# Tuning a minibinder against a family 1 glycosyl transferase

The target is a family 1 glycosyl transferase from the Bacteroidota/Chlorobiota group, possibly a single domain of it. The site is a mostly helical surface where hydrophobic side chains lie alongside lysines and arginines.

Target sequence: MRILALYTDAFGGYGGIAAANRHFLRGLCAYPGVEELVALPLLQPEPITSSLPGCLDHRTEGIGGKSTYLRALTKVLLKDRDFDLVWCGHIHLTPIALVAKALLGAPLLLNIHGVDAWTPTHRRLVNWSVPHIDHVISVADVTKRRFIRWSGVSPQNVDVLPNTIDFSGLTPGPKSDELIDRYNLGDGPVLMTMGRLVGRDRRKGFDRVLEVMPELLNEYPGLTYLIAGKGPDRERLEQKATDLGVRDRVVFAGYVPESEKAEHFRLADAYVMPSEGEGFGLVILEALACGVPAIGSTSDGTSEALQHGRFGSVVDPADQDALMSAIRSTLDANTSVESAAVRSYYGKEAYRERQHALLDKILEPDST

The starting design is a helical minibinder of 76 residues: MKLTEKEKKRLVIIGIFYSALQNIYDSPNVSKEEVSDFLKDVPELAKGFSEEELDKFFKYIDEASDEEGKELFSNL

The predicted pose of the binder on its target:
């Protein structure tokens, strides 16, 4: 079996979509009978630092804009028509993936990741193309449910495949004395949110945590909110903390290197992310793997990452009383996190088994 | 004009690529000259269509309703 893969980025890419695409491509290469993936990324912002899957023909001639990408795709299709599947790793590429499908006579599989597919896109061409997709893999049930409302794709043609992460080095452990000293944390409980401090990532809920801190400090006078990340939105959050009278209880850790990520999570008594735009919330899995109880949202994929309350609390992000109650419950209960169960359920092997089971179903001759 | 099924499919593909150059992913819009240059790289696709026929079809694509646009992909 030979697969044509069309996507924005994966290897040498940033963020959750790139990570999801890397894991999916690795699993495609491991699928029985796959001989080659011909891969056309639209983007590669950074050098590739990890090994590529052995079956992956990573082609960079499509990088440099949409005209360059179309020329690269056309040249591939003129030279070689022997493909059994077209995989599309981003909804925005669906129109040209359908052209490839039509020229190859092969089925089209699309992966959707979150907000990219919750509502009709801003691109008319994309929205016109979407009803013609043969099968869709969604990161979460919430993304599937929202997608089928507008897309015209039958629910029977949309399956859910939860994301995975690299769990290496993400284990429970004691709080680092060095980091406690670095941030001057004291003896009180620590709340944490990790993310970039940029306008679009305000949906992670930093503001909502700050807004409940004045009342929580009456009950937990030593409480600290550790914001891990950097970006231009920091000044706004500092001013908000000052206006709320809580600035002295908010720590801005700045950029956290990957090598220190686990130790930073272990500082937290609760990871708190009352978000409104997370496709799945990979950072939730990272916190849980480090033994940190997490609070997520009813409004996005974080509810599914928490298995609807099994691994942590799920709140309506607009309900301040629910958020405060979830924080109190988490801090007071001293709840143990099932980190081994999280790793077992969301780990690379379980992800691959689920992916391959879906591919067996999708590629079955009678799967209409 | 009366088109074979293969000619209809090629015209639809040309229309999708023309629209993709205008509307796919966050990139600058392209000129009609850039579309023409692209079609010269894939002459098999444009074979048998005049510039006037293609310009008329591109105008149809630019002015298409949502229902007409969805029907475009049904012809692939």

All structures here are predicted, and every verdict on binding is computed from them rather than measured. Each variant is made from, and compared with, the best design so far, called the reference. Mutations always refer to the binder.

## 1. Ile16Thr

Q: Ile16, in helix 1, rests against the target's Pro95 and Val99. Does Ile16Thr leave affinity intact?

A: No, predicted affinity drops. The variant cannot be placed reliably on the target, so its contacts are unknown. A smaller, polar threonine probably suits this hydrophobic patch less well.

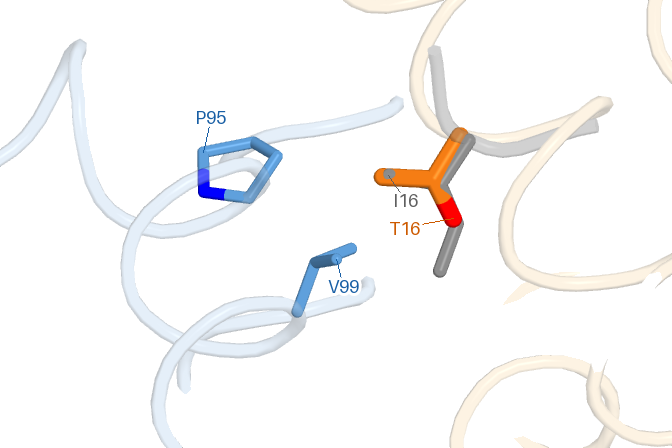
Ile16Thr beside the target's Pro95 and Val99, with the old side chain gray, the new one orange and target residues blue. Here and below, any dashes link polar atoms that lie close in one sampled model; the description keeps to bonds found in a majority of the models.

## 2. Ala64Val

Q: Ala64 sits in a loop and makes a backbone hydrogen bond to the target's Arg124. Might Ala64Val bind more poorly?

A: Yes, poorer binding is expected. Valine keeps the bond and touches the target's Trp128, but binder Lys9 loses its hydrogen bond and packing with target Ala102. The added bulk may disturb the fit elsewhere.

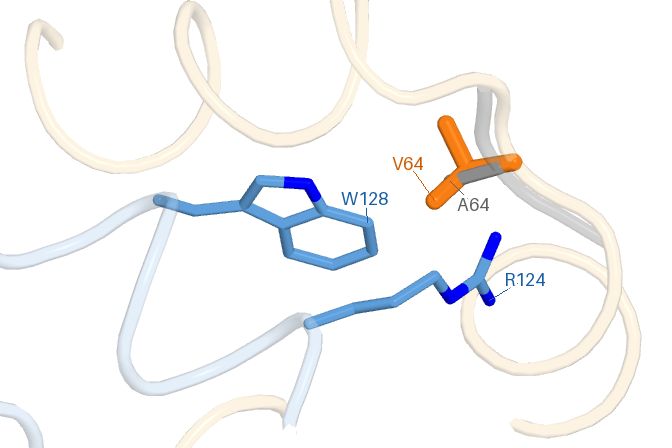
Ala64Val with the target's Arg124 and Trp128.

## 3. Ile13Met

Q: Ile13, in helix 1, lies against the target's Val99 and Leu103. Is Ile13Met a gain, a loss or a wash?

A: A predicted loss. Methionine keeps both partners, and binder Asp62 gains a backbone hydrogen bond to target Arg124, but binder Lys9 again lets go of target Ala102. Flexible methionine may seat the helix less firmly than branched isoleucine.

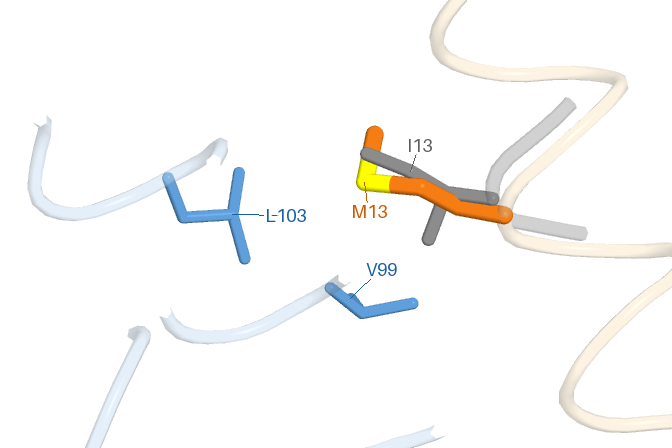
Ile13Met with the target's Val99 and Leu103.

## 4. Asp66Thr

Q: Asp66, in helix 4, forms a salt bridge with the target's Arg124 and a hydrogen bond to its Trp128. True or false: Asp66Thr changes binding very little.

A: False; predicted binding deteriorates sharply, and no dependable bound arrangement emerges. Neutral threonine cannot form the salt bridge, which is a likely cause.

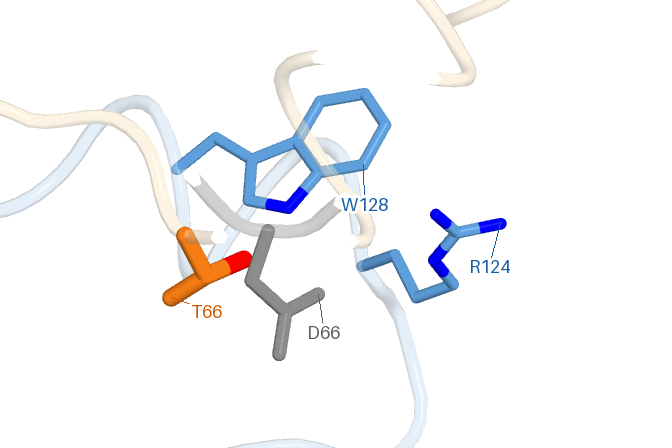
Asp66Thr laid onto the earlier design's pose, with the target's Arg124 and Trp128.

## 5. Pro28Leu

Q: Pro28, in helix 2, has no consistent contact with the target. Does Pro28Leu make the design bind better?

A: No, it is predicted to bind far worse, and its position on the target becomes uncertain. Contacts do not explain this, though proline's rigid ring may help set the binder's shape. The starting design is still the reference.

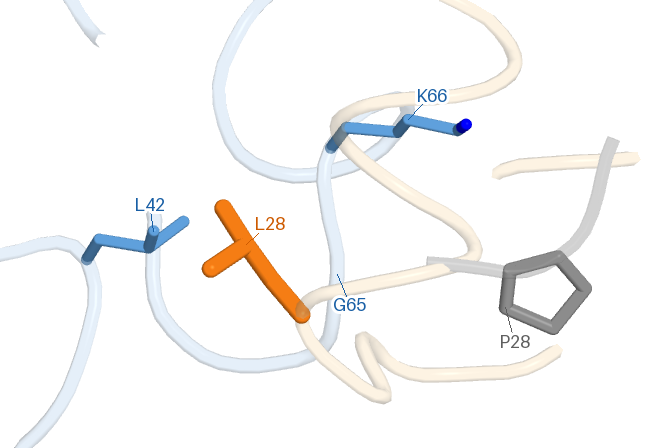
Pro28Leu laid onto the earlier design's pose, with the target's Leu42, Gly65 and Lys66.

## 6. Ile24Leu

Q: Ile24, in helix 1, leans on the target's Lys66. Gain, loss or no change from Ile24Leu?

A: A predicted gain, and this variant becomes the reference. Leucine touches the same lysine, so the contacts offer no clear explanation. One possibility is that leucine, which branches farther from the backbone, sits more comfortably in a helix.

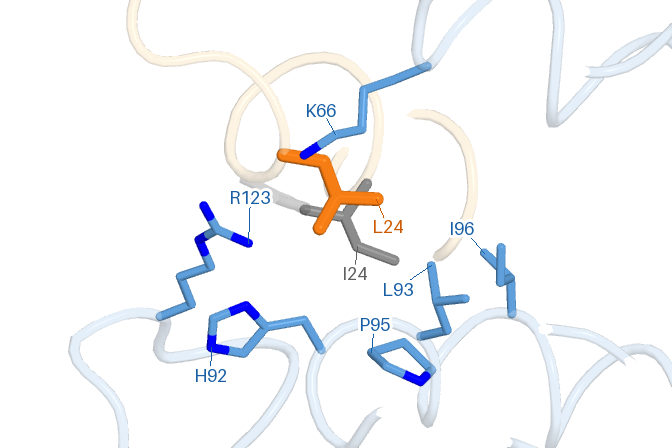
Ile24Leu with the target's Lys66, His92, Leu93, Pro95, Ile96 and Arg123.

## 7. Asp41Glu

Q: Asp41, in helix 2, forms a salt bridge with the target's Arg71. Does Asp41Glu preserve affinity?

A: No, computed affinity falls. Glutamate keeps the bridge and also lies against the arginine, so no lost contact accounts for the result. Its longer, more mobile side chain may cost more to hold in place.

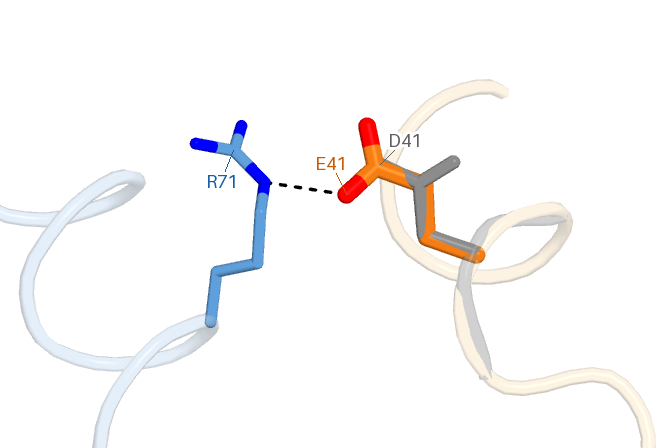
Asp41Glu with the target's Arg71.

## 8. Ala20Leu

Q: Ala20, in helix 1, only grazes the target's Leu70, Ile96 and Leu125. Should we expect Ala20Leu to bind more poorly?

A: Yes, weaker binding is predicted. Leucine does reach the target's Tyr69 and Leu70, and binder Lys70 picks up target Pro131. The larger side chain may nonetheless crowd a spot where the helix needs to sit close.

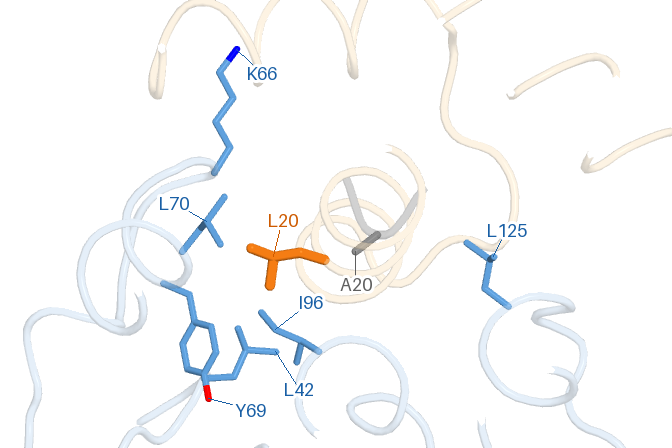
Ala20Leu with the target's Leu42, Lys66, Tyr69, Leu70, Ile96 and Leu125.

## 9. Val42Phe

Q: Val42, in a loop, touches the target's Thr74. Quick check on Val42Phe: gain, loss or wash?

A: A gain in modelled binding, so Val42Phe joins Ile24Leu in the reference. The ring spreads across the target's Arg71, Thr74, Lys75 and Leu78. Arginine and lysine have long hydrocarbon stems beneath their charged tips, and phenylalanine probably covers nonpolar surface that valine cannot reach.

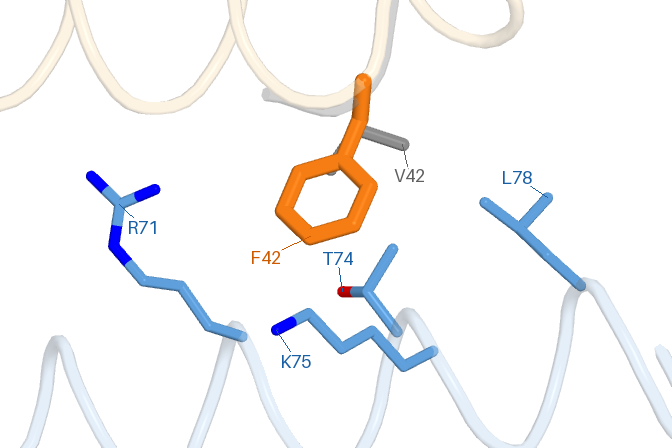
Val42Phe with the target's Arg71, Thr74, Lys75 and Leu78.

## 10. Leu76Phe

Q: Leu76, the binder's C-terminal residue, nestles against the target's Leu98, Val99 and Ala102 in the reference. True or false: Leu76Phe makes little difference.

A: False; predicted binding is far worse. Phenylalanine keeps the target's Leu98 and Ala102 but trades Val99 for His132. Binder Ile13 also loses target Leu103, and binder Tyr25 loses target Thr8 and Leu43. A flat ring seems to fit this patch less well than leucine.

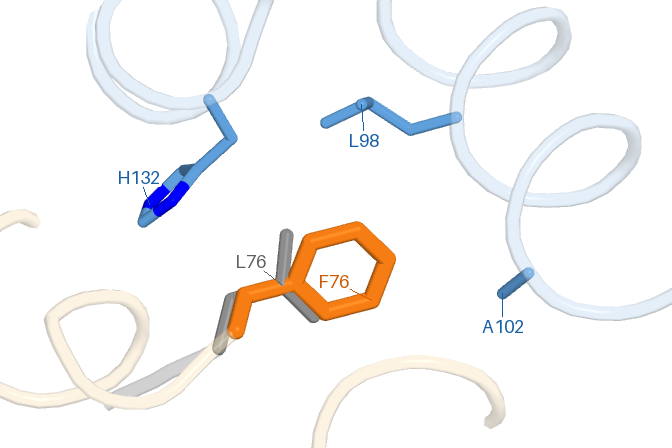
Leu76Phe with the target's Leu98, Ala102 and His132, the old binder laid onto the new pose.

## 11. Leu24Ala

Q: In the reference, Leu24 of helix 1 contacts the target's Lys66 and Leu93. Does Leu24Ala improve binding?

A: Yes, predicted binding goes up, and this becomes the reference. Alanine itself has no lasting contact with the target. Binder Leu21 swaps a backbone hydrogen bond to target Lys66 for packing against it, while binder Phe38 and Lys70 gain target Thr74 and Pro131, respectively. Binder Asn23 loses a backbone hydrogen bond to target Arg123, and binder Tyr25 leaves target Thr8.

A small side chain may let the neighbors settle better. Helix preference could also contribute, since it rises from isoleucine to leucine to alanine, matching the order of the outcomes.

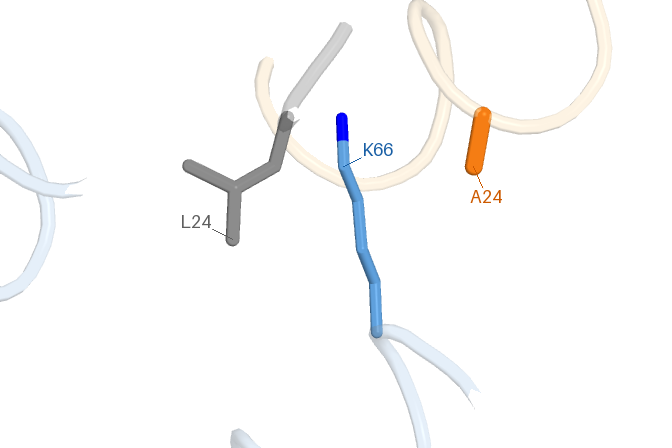
Leu24Ala with the target's Lys66, the old binder laid onto the new pose.

## 12. Leu76His

Q: Leu76 still sits against the target's Leu98, Val99 and Ala102. Gain, loss or no change from Leu76His?

A: A large predicted loss. Histidine finds no stable partner and the binder shifts. Its Tyr18 gains target Leu125, but its Ile13 leaves target Val99 and Leu103, and its Ile16 leaves target Pro95. As with phenylalanine, the ring shape probably fits poorly, and histidine is polar besides.

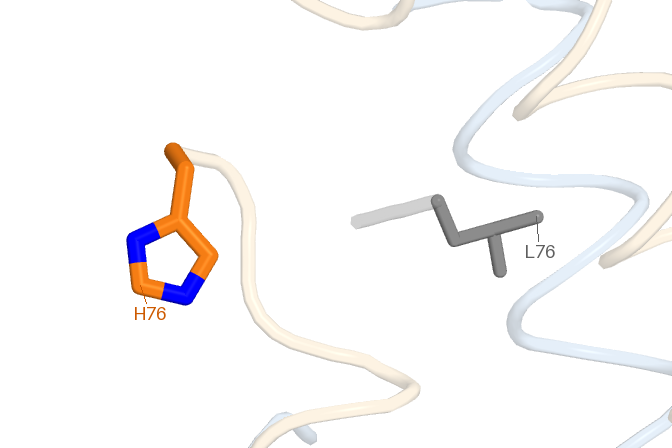
Leu76His with the old binder laid onto the new pose and no target residue near enough to draw.

## 13. Gln22Glu

Q: Gln22, in helix 1, makes no persistent contact with the target. Does Gln22Glu leave affinity intact?

A: No, predicted affinity drops steeply. Glutamate touches the target's Arg123, but the binder moves, separating its Ile13 from target Val99 and Leu103 and its Ile16 from target Pro95. The new negative charge may favor a position near the arginine at the expense of hydrophobic packing.

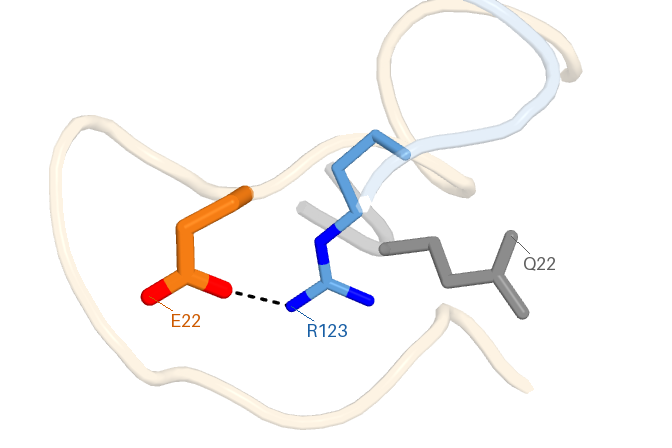
Gln22Glu with the target's Arg123, the old binder laid onto the new pose.

## What this target wants

The best design is variant 11, which carries Ile24Ala/Val42Phe relative to the start. It is predicted to bind far better than the starting design, and its interface is modelled with confidence.

Final sequence: MKLTEKEKKRLVIIGIFYSALQNAYDSPNVSKEEVSDFLKDFPELAKGFSEEELDKFFKYIDEASDEEGKELFSNL

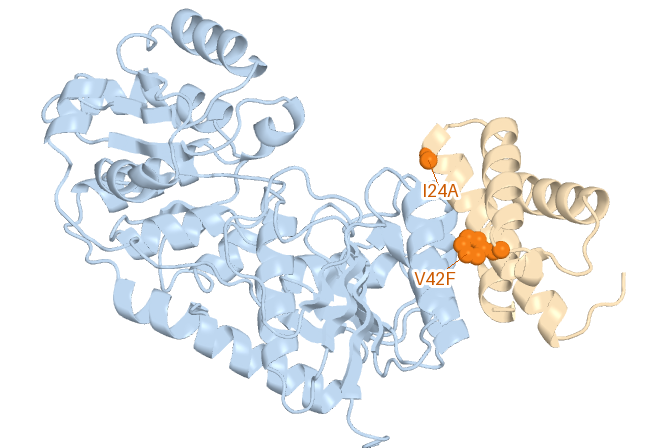
The final complex, with the target pale blue, the binder pale orange and side chains that differ from the start as orange spheres.

The predictions favor a broad hydrophobic interface. Binder Ile13, Ile16 and Leu76 cover the target's patch from Pro95 to Leu103, where branched aliphatic side chains beat every replacement tried. Binder Phe42 supplies a large ring for the target's surface from Arg71 to Leu78. The binder's Phe17, Leu21 and Phe38 gather around target Leu70, and its Phe73 lies among target residues including Leu125 and Trp128, though no variant tests these positions.

Among polar contacts, the predictions favor aspartate at binder position 41, paired with target Arg71, and at position 66, which in the final model keeps its hydrogen bond to target Trp128 but not its salt bridge. They also favor alanine at binder positions 20, 24 and 64, and proline at 28.

The binder changes to avoid, on these predictions, are methionine at 13, a small polar residue at 16, a negative charge at 22, a ring at 76, and extra bulk at 20, 24 or 64, even when it adds contacts.